Mutating a minibinder against a YdaS family helix-turn-helix protein

The target, a YdaS family helix-turn-helix protein from Comamonadaceae: MEHLHHPSRAAIDRAIKALGSQTALAHACGKAQGHVSHWIKVGRIPAEYCPAVERATHAHGEMVICEDLCQDEPWRRIPDKAWPNPKGRPVLDYAMRERVKEAA

The starting binder, a 70-residue minibinder: SREEFERLRERAIRLVERVSREGYPENAEELRLAQNALAAGQASPEFTDRNAFIYQQALDIISIIEEQQQ

Structure prediction before any mutation:
């Protein structure tokens, strides 16, 4: 069903709200606002920026996690006491990513 | 060479996979080999933006280990 064809969009909207603006989201990712506008239109933040967004949203009082921001990638958590999420630092499992690609 | 680059990329992927499943390595030789491979891969003319996150994740793991051991 295509009714929810952008499931990550709700998480992206939450992140923008937590950070205050699209420009603030872009700053957290080291990018310009135009990149963020594109990501909103496609309904997906590239996976490589999702950890930065998770960290920044926590600093602003409402953490939005990588698994919600980019729901089609094989996220894993590794121990890192310095990371604000108690489940650990988010990483992409590229070995699993290759297996999922082949299965599809 | 492209072949050498792919081997270096594979080492970065395996480090992240191992830490994801088993936690941080206790073997100092494995860590040192991973550091050398990451430096070589990032210096390669074959390095692209598409591989940057693979290497960044591995570098983050090494930084965590180094901070904990220092």
């Amino acid at each position: 069903m295509e009714h929810l064809h952008h499931p990550s969009r709700a998480a992206i909207d939450r992140a923008i709200k937590a950070l205050g603006s699209q420009t603030a989201l872009a700053h957290a990712c080291g990018k310009a606002q135009g990149h963020v506008s594109h990501w909103i239109k496609v309904g997906r933040i590239p996976a490589e920026y999702c950890p930065a967004v998770e960290r920044a949203t926590h600093a602003h009082g409402e953490m939005v996690i990588c698994e919600d921001l980019c729901q089609d990638e094989p996220w894993r958590r590794i121990p890192d006491k310095a990371w604000p999420n108690p489940k650990g630092r988010p990483v992409l499992d590229y070995a699993m990513r290759e297996r999922v690609k082949e299965a599809a | 060479s492209r072949e050498e680059f792919e081997r270096l990329r594979e080492r970065a992927i395996r480090l992240v996979e191992r830490v994801s499943r088993e936690g941080y390595p206790e073997n100092a030789e494995e860590l040192r080999l991973a550091q050398n491979a990451l430096a070589a891969g990032q210096a390669s003319p074959e390095f692209t933006d598409r591989n940057a996150f693979i290497y960044q994740q591995a570098l983050d793991i090494i930084s965590i280990i180094e901070e904990q051991q220092q």

The site includes the target's helical residues Glu48, Pro51, Tyr94 and Ala95, its strand residues Ile78, Arg89, Val91, Leu92 and Asp93, and its loop residues Pro79 and Asp80. The starting binder meets this mix of nonpolar and charged side chains mainly with its first and third helices. All structures and outcomes here are computed rather than measured, so read every effect on binding as a prediction.

Each mutant is made from, and compared with, the current lead, meaning the best design so far.

1. Binder Asn27 sits in a loop and has no lasting contact with the target. Does tyrosine in place of Asn27 give better predicted affinity than the starting binder has? Result: Yes, better predicted affinity, and this mutant becomes the current lead. Tyr27 makes no lasting contact either, but the binder shifts. Its first helix loses contacts through Ile13 and Val16, while Glu30, Leu33 and Ala37 in its second helix settle against target Ile78, Asp93 and Tyr94, respectively. The gain probably comes from this repositioning.

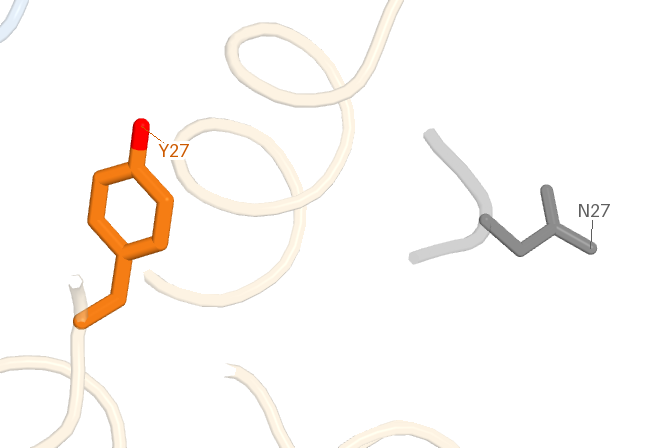
Tyrosine (orange) in place of Asn27 (gray), with the old binder laid onto the new pose; target residues, blue in other close-ups, are too distant to draw. Dashes in these pictures mark polar contacts in a single prediction; some don't hold up in repeat predictions, and the text doesn't count them.

2. Binder Ala37, in the second helix, rests against target Tyr94. What happens to predicted binding with phenylalanine in place of Ala37? Result: Predicted binding decreases sharply. The ring lies against target Val91 and Leu92 instead, and binder Arg50 and Phe53 pick up contacts with target Glu48 and Ala47. The space beside target Tyr94 seems to suit a small side chain, with a large ring forcing the interface to rearrange.

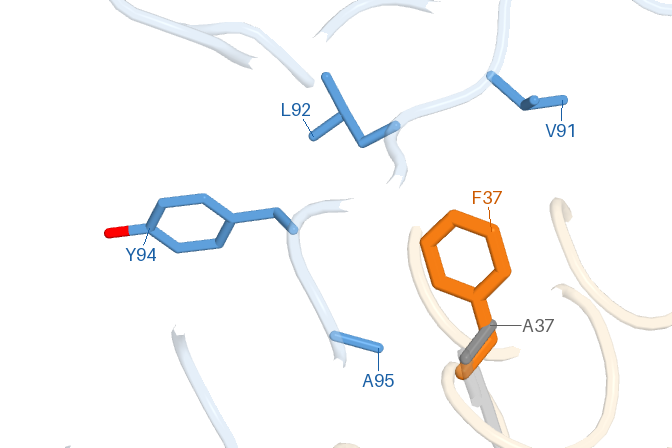
Phenylalanine in place of Ala37, with target Val91, Leu92, Tyr94 and Ala95.

3. Binder Leu33 touches target Arg76 and Asp93, while Arg50 and Asp60, in the binder's third helix, form salt bridges with target Glu73 and Arg89. Is a mutant with threonine in place of Leu33, glutamine in place of Arg50 and proline in place of Asp60 predicted to bind more strongly or more weakly? Result: Much more weakly, in the model. Thr33 only grazes the target, Gln50 lies against target Glu48, and Pro60 stays beside target Arg89. Both salt bridges are gone, and proline may distort the helix, but the three effects cannot be separated.

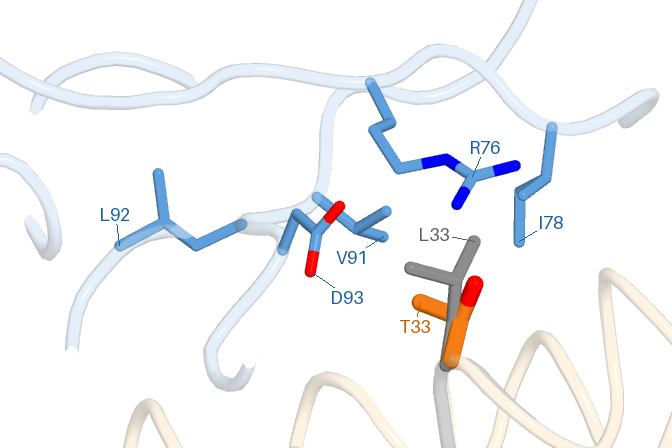
Threonine in place of Leu33, with target Arg76, Ile78, Val91, Leu92 and Asp93.

4. Binder Ile54, in the third helix, leans on target Tyr94. Does arginine in place of Ile54 tighten or loosen the modelled complex? Result: It tightens the modelled complex, and the mutation is carried forward. Arg54 leans on the same tyrosine, and binder Glu29 comes near the like-charged target Asp93. The contacts do not explain the gain, though arginine's long chain and flat, charged tip may suit an aromatic neighbor.

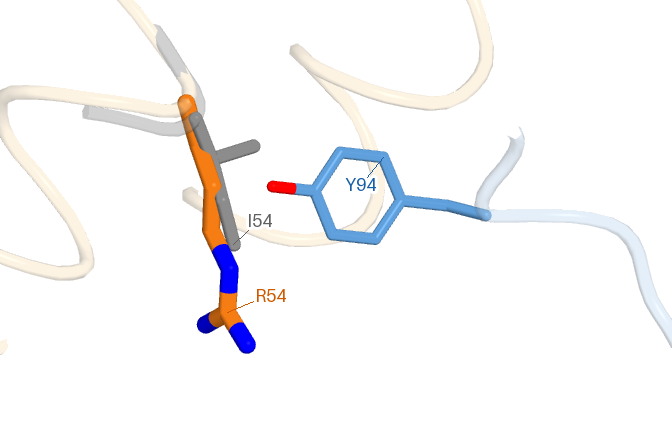
Arginine in place of Ile54, with target Tyr94.

5. Binder Glu30 touches target Ile78, and binder Leu33 touches target Asp93. Binder Asp49, in the third helix, forms a salt bridge with target Lys31 and both touches and hydrogen-bonds to target Tyr49. Taken together, are glycine in place of Glu30, phenylalanine in place of Leu33 and asparagine in place of Asp49 a help, a hindrance or neither? Result: A hindrance to predicted binding. Phe33 spreads over target Arg76, Ile78, Val91 and Asp93, but Gly30 loses contact, and Asn49 keeps only the hydrogen bond. The lost charge pair, or glycine's poor fit in a helix, may outweigh the added packing.

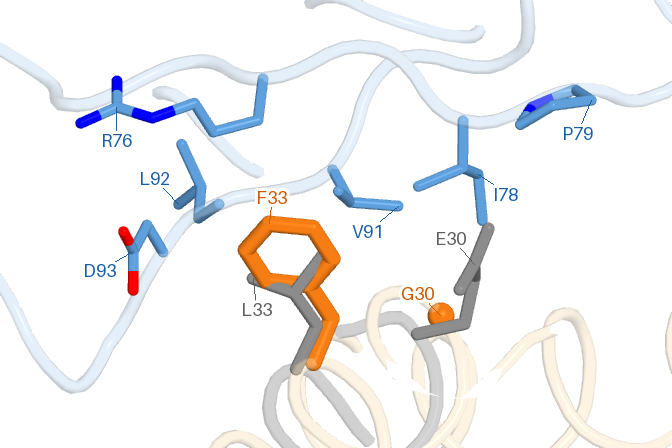
Phenylalanine in place of Leu33 and glycine in place of Glu30, with target residues including Arg76, Ile78, Val91 and Asp93.

6. Along the binder's third helix, Phe53 nestles against target Glu48, Pro51 and Leu92, Arg54 against target Tyr94, and Ile61 against target Ile78 and Val91. Do methionine in place of Phe53, tyrosine in place of Arg54 and phenylalanine in place of Ile61 give better predicted affinity? Result: No, far poorer predicted affinity. The binder cannot be placed reliably, so its new contacts are unknown. Reshaping three packing residues at once plausibly spoils the fit.

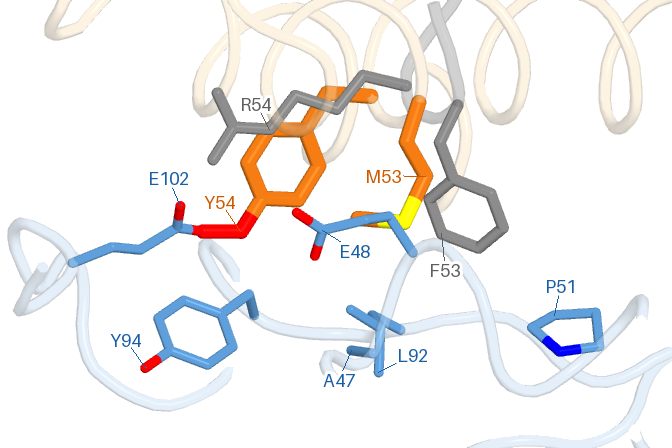
Methionine in place of Phe53 and tyrosine in place of Arg54, with target residues including Glu48, Pro51, Leu92 and Tyr94.

7. Binder Glu30 meets target Ile78, binder Asp49 meets target Lys31 and Tyr49, and binder Phe53 meets target Glu48, Pro51 and Leu92. What happens with leucine in place of Glu30, isoleucine in place of Asp49 and arginine in place of Phe53? Result: Predicted binding decreases greatly. No trustworthy arrangement of the complex emerges. Isoleucine cannot form a salt bridge and arginine puts a charge where a nonpolar ring sat, so either could contribute.

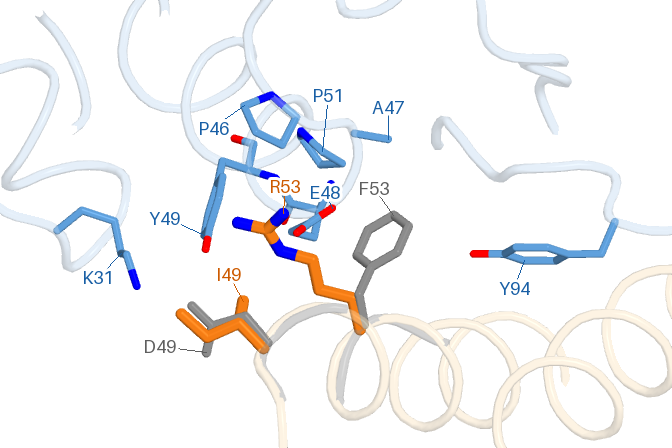
Arginine in place of Phe53 and isoleucine in place of Asp49, laid onto the earlier pose, with target residues including Lys31, Glu48, Tyr49 and Pro51.

8. In the current lead, loop residue Tyr24 has no persistent contact, Glu30 touches target Ile78, and third-helix Ile64 touches target Ile78 and Asp80. Is the binder predicted to be stronger or weaker with asparagine in place of Tyr24, leucine in place of Glu30 and valine in place of Ile64? Result: Stronger in the model, and all three mutations are kept. Leu30 and Val64 retain the same partners, and Asn24 stays free. Binder Glu29 and Arg32 no longer sit near the like charges of target Asp93 and Arg76. That relief may help, as may a nonpolar neighbor for target Ile78, but no single mutation can be credited.

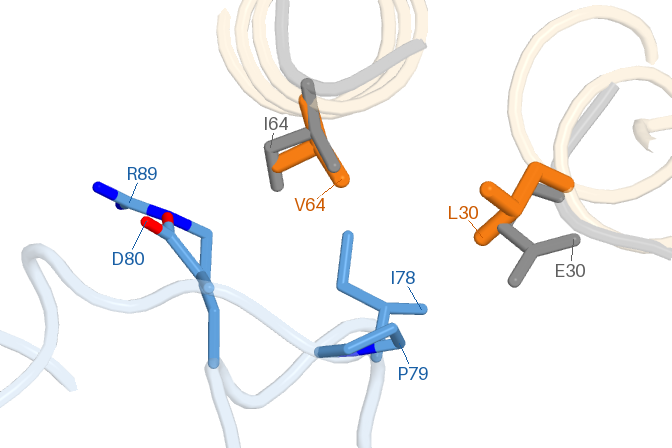
Valine in place of Ile64 and leucine in place of Glu30, with target Ile78, Pro79, Asp80 and Arg89.

9. Binder Arg54 lies against target Tyr94. Does isoleucine in place of Arg54, restoring the original residue, tighten or loosen the modelled complex? Result: It loosens the modelled complex. Ile54 still touches the tyrosine, and binder Arg32 again approaches target Arg76. This agrees with mutant 4: arginine is favored over isoleucine in two backgrounds, perhaps because a cation can interact well with an aromatic ring.

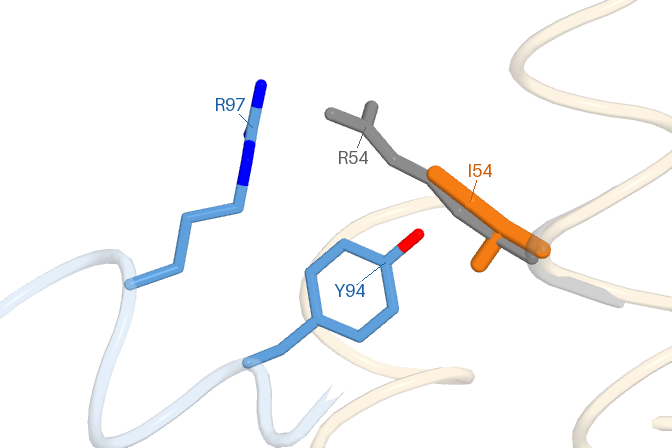
Isoleucine in place of Arg54, with target Tyr94 and Arg97.

10. Binder Ala40, in the second helix, also touches target Tyr94. Is glutamine in place of Ala40 a help, a hindrance or neither for predicted binding? Result: Neither, really, and the current lead stays. Gln40 keeps that contact, while binder Glu29 moves near target Asp93. There seems to be room for a longer side chain, but the amide finds no hydrogen-bond partner on the target.

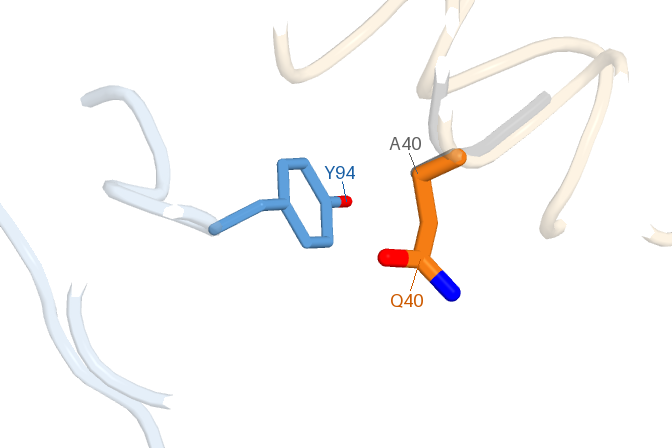
Glutamine in place of Ala40, with target Tyr94.

11. Binder Gln68, near the end of the third helix, just brushes target Pro79. Does lysine in place of Gln68 give better predicted affinity than the current lead has? Result: No, about equal predicted affinity, so it is not kept. Lys68 rests more fully on the proline but forms no salt bridge, and binder Glu29 nears target Asp93. Extra contact at this edge appears to be worth little.

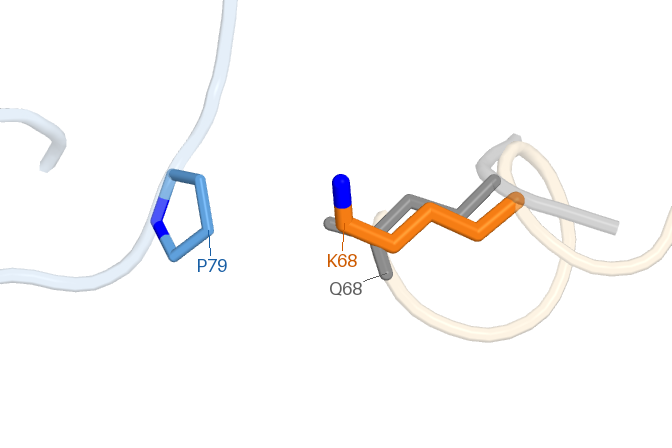
Lysine in place of Gln68, with target Pro79.

12. Binder Ala40 still sits against target Tyr94. What happens with lysine in place of Ala40? Result: Predicted binding stays about level, and alanine remains. Lys40 touches the same ring, again with binder Glu29 near target Asp93. Small, polar and positively charged residues all fare similarly here, which suggests a tolerant position and shows that a cation beside this tyrosine is no automatic gain.

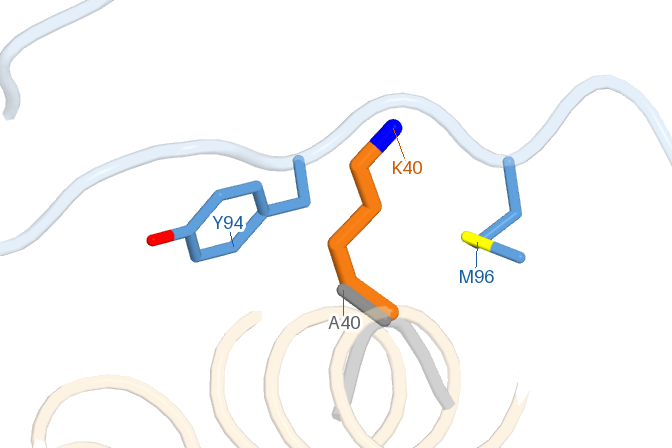
Lysine in place of Ala40, with target Tyr94 and Met96.

13. Binder Asp49 pairs with target Lys31 and hydrogen-bonds to target Tyr49. Is the mutant with tyrosine in place of Asp49 predicted to be a stronger or weaker binder? Result: Weaker, as modelled. The new tyrosine lies against target Glu48 and Tyr49 and hydrogen-bonds to that glutamate's backbone. These contacts apparently fail to make up for the lost salt bridge, in keeping with mutants 5 and 7, which also remove this aspartate.

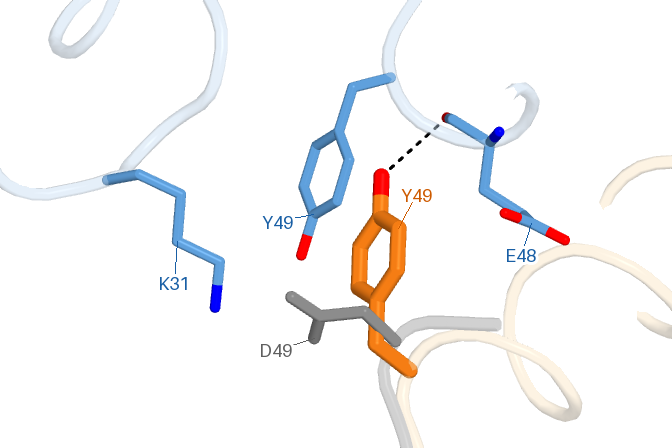
Tyrosine in place of binder Asp49, with target Lys31, Glu48 and Tyr49.

14. Binder Glu4 and Leu15, in the first helix, and Tyr55, in the third, have no regular contact with the target. Do alanine in place of Glu4, glutamate in place of Leu15 and phenylalanine in place of Tyr55 tighten or loosen the modelled complex? Result: They tighten the modelled complex, and this mutant becomes the current lead. None of the new residues engages the target either, so the contacts offer no explanation. An effect on the binder's own fold or charge is possible.

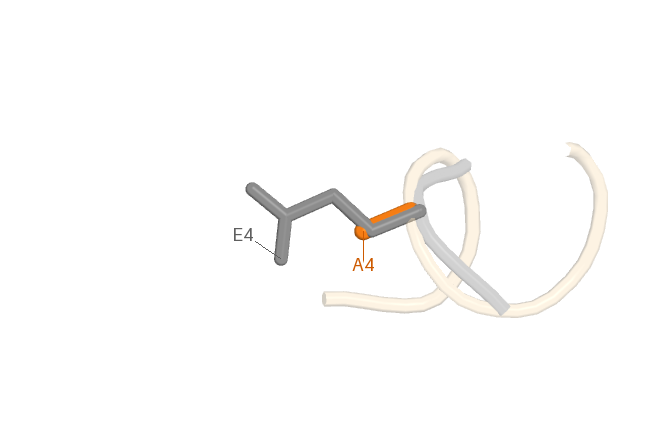
Alanine in place of Glu4, with no target residue near enough to draw.

15. Binder Asp60 lies against target Arg89 and forms a salt bridge with it. What is the verdict on tyrosine in place of Asp60: help, hindrance or neither? Result: A hindrance to predicted binding. Tyr60 touches the arginine without pairing with its charge, and binder Val64 leaves target Ile78 and Asp80. A new salt bridge between binder Glu29 and target Arg76 seems too little to offset these losses.

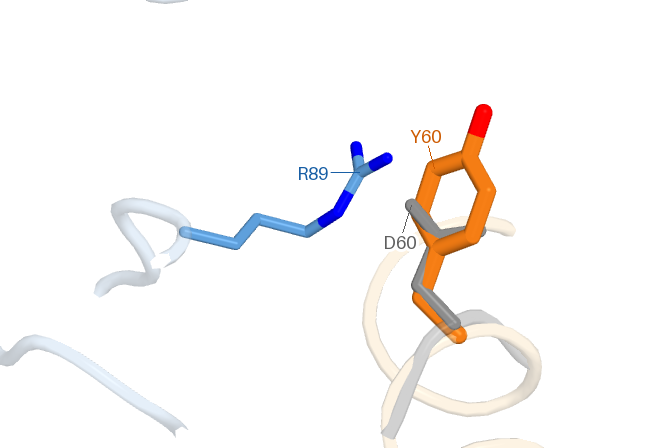
Tyrosine in place of Asp60, with target Arg89.

16. Binder Leu30 touches target Ile78, binder Asp60 pairs with target Arg89, and binder Ile61 spans target Ile78 and Val91. Do proline in place of Leu30, leucine in place of Asp60 and leucine in place of Ile61 give better predicted affinity? Result: No, poorer predicted affinity. Pro30 falls out of contact, Leu60 touches target Ile78 and Arg89 with no salt bridge, and Leu61 keeps only target Ile78. Binder Val64 also loses target Asp80. Any of these losses, or proline straining the second helix, could be responsible.

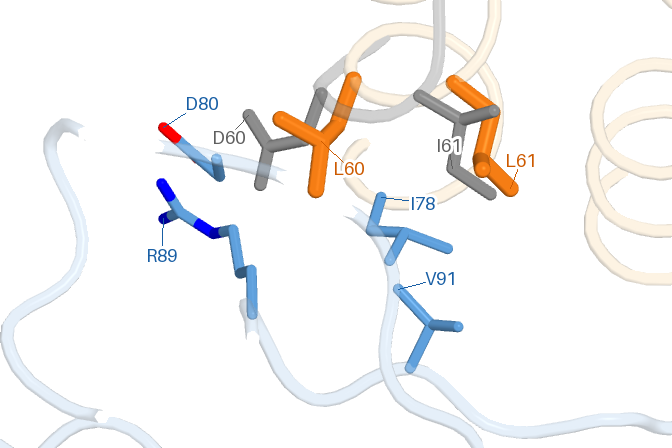
Leucines in place of Asp60 and Ile61, with target Ile78, Asp80, Arg89 and Val91.

17. Binder Asn36, in the second helix, only skims target Tyr94 and Ala95. What happens with methionine in place of Asn36? Result: Predicted binding stays roughly put, and the current lead is unchanged. Met36 settles on target Ala95, while binder Arg32 nears the like-charged target Arg76. The added nonpolar contact may be too small to matter, or may be offset by repulsion.

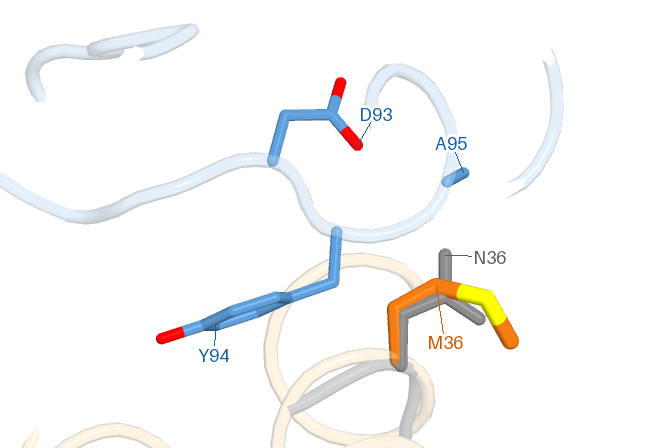
Methionine in place of Asn36, with target Asp93, Tyr94 and Ala95.

18. Binder Arg50 touches target Glu48, binder Phe53 covers target Glu48, Pro51 and Leu92, and binder Asp60 pairs with target Arg89. Is predicted binding stronger or weaker with lysine in place of Arg50, glutamine in place of Phe53 and phenylalanine in place of Asp60? Result: Far weaker in the model. Lys50 touches target Pro46 and Glu48. Gln53 hydrogen-bonds to that glutamate's backbone but gives up target Pro51 and Leu92. Phe60 spreads over target Ile78, Asp80, Arg89 and Val91, while binder Ile61 loses its partners. The ring seems to displace existing packing, and a new salt bridge from binder Arg54 to target Glu48 does not rescue the combination.

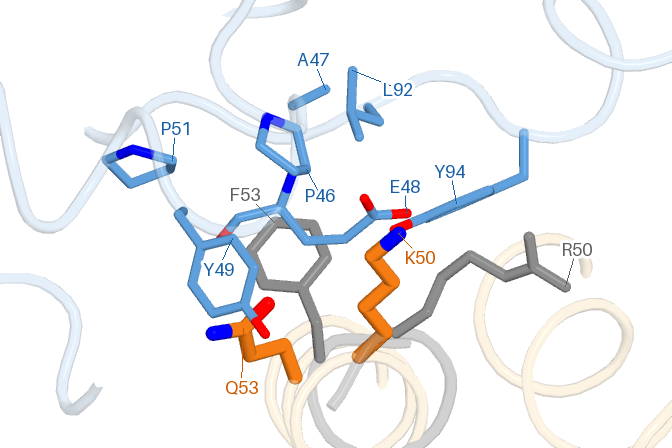
Glutamine in place of Phe53 and lysine in place of Arg50, with target residues including Pro46, Glu48, Pro51 and Leu92.

19. Binder Ala37 rests on target Tyr94, binder Phe53 on target Glu48, Pro51 and Leu92, and binder Asp60 on target Arg89. Do isoleucine in place of Ala37, tyrosine in place of Phe53 and proline in place of Asp60 tighten or loosen the modelled complex? Result: They loosen the modelled complex greatly. Ile37 and Tyr53 keep the old partners, the latter adding target Ala47, but Pro60 lacks the salt bridge and binder Val64 leaves target Ile78. Proline within the helix is a plausible cause, as in mutant 3, though added bulk at binder position 37 or 53 may share the blame.

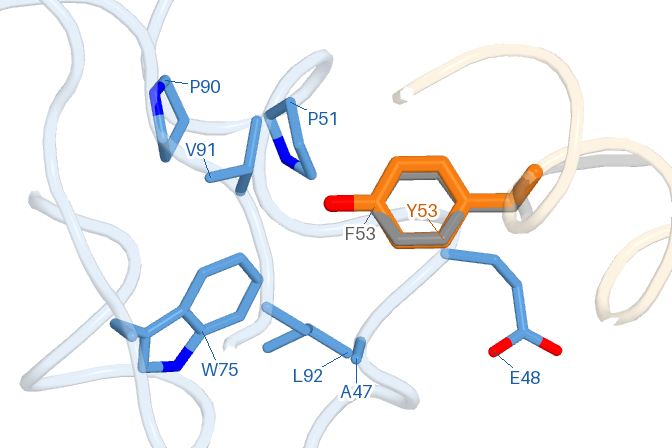
Tyrosine in place of Phe53, with target residues including Ala47, Glu48, Pro51 and Leu92.

The best design overall is mutant 14, which also carries the mutations of mutants 1, 4 and 8. It is predicted to bind far better than the starting binder, and its interface is modelled with confidence.

Its sequence: SREAFERLRERAIREVERVSREGNPEYAELLRLAQNALAAGQASPEFTDRNAFRFQQALDIISVIEEQQQ

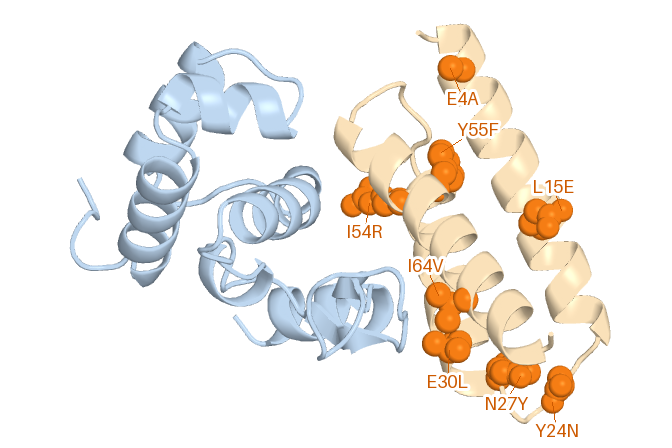
The whole final complex, with the target pale blue, the binder pale orange and the side chains that differ from the start as orange spheres.

The predictions favor a binder that meets this target with its second and third helices, with nonpolar packing flanked by two salt bridges. Binder Asp49 and Asp60 supply the acids for target Lys31 and Arg89, and replacing either with tyrosine alone lowers predicted binding. Between them, binder Phe53 lays a ring on target Glu48, Pro51 and Leu92. Every mutant replacing it fares much worse, though always with other mutations present. Binder Gln57, never varied, hydrogen-bonds to the backbone of target Leu92.

Around target Ile78, the favored design has aliphatic side chains at binder positions 30, 61 and 64. Beside target Tyr94, the predictions favor a small residue at binder position 37 and arginine over isoleucine at 54. Binder positions 36, 40 and 68 accept the changes tried without gain, whereas residues outside the interface, such as binder Tyr27, can matter. The predictions argue against bulk at position 37, against giving up either aspartate for more packing and, less directly, against proline in the contacting helices.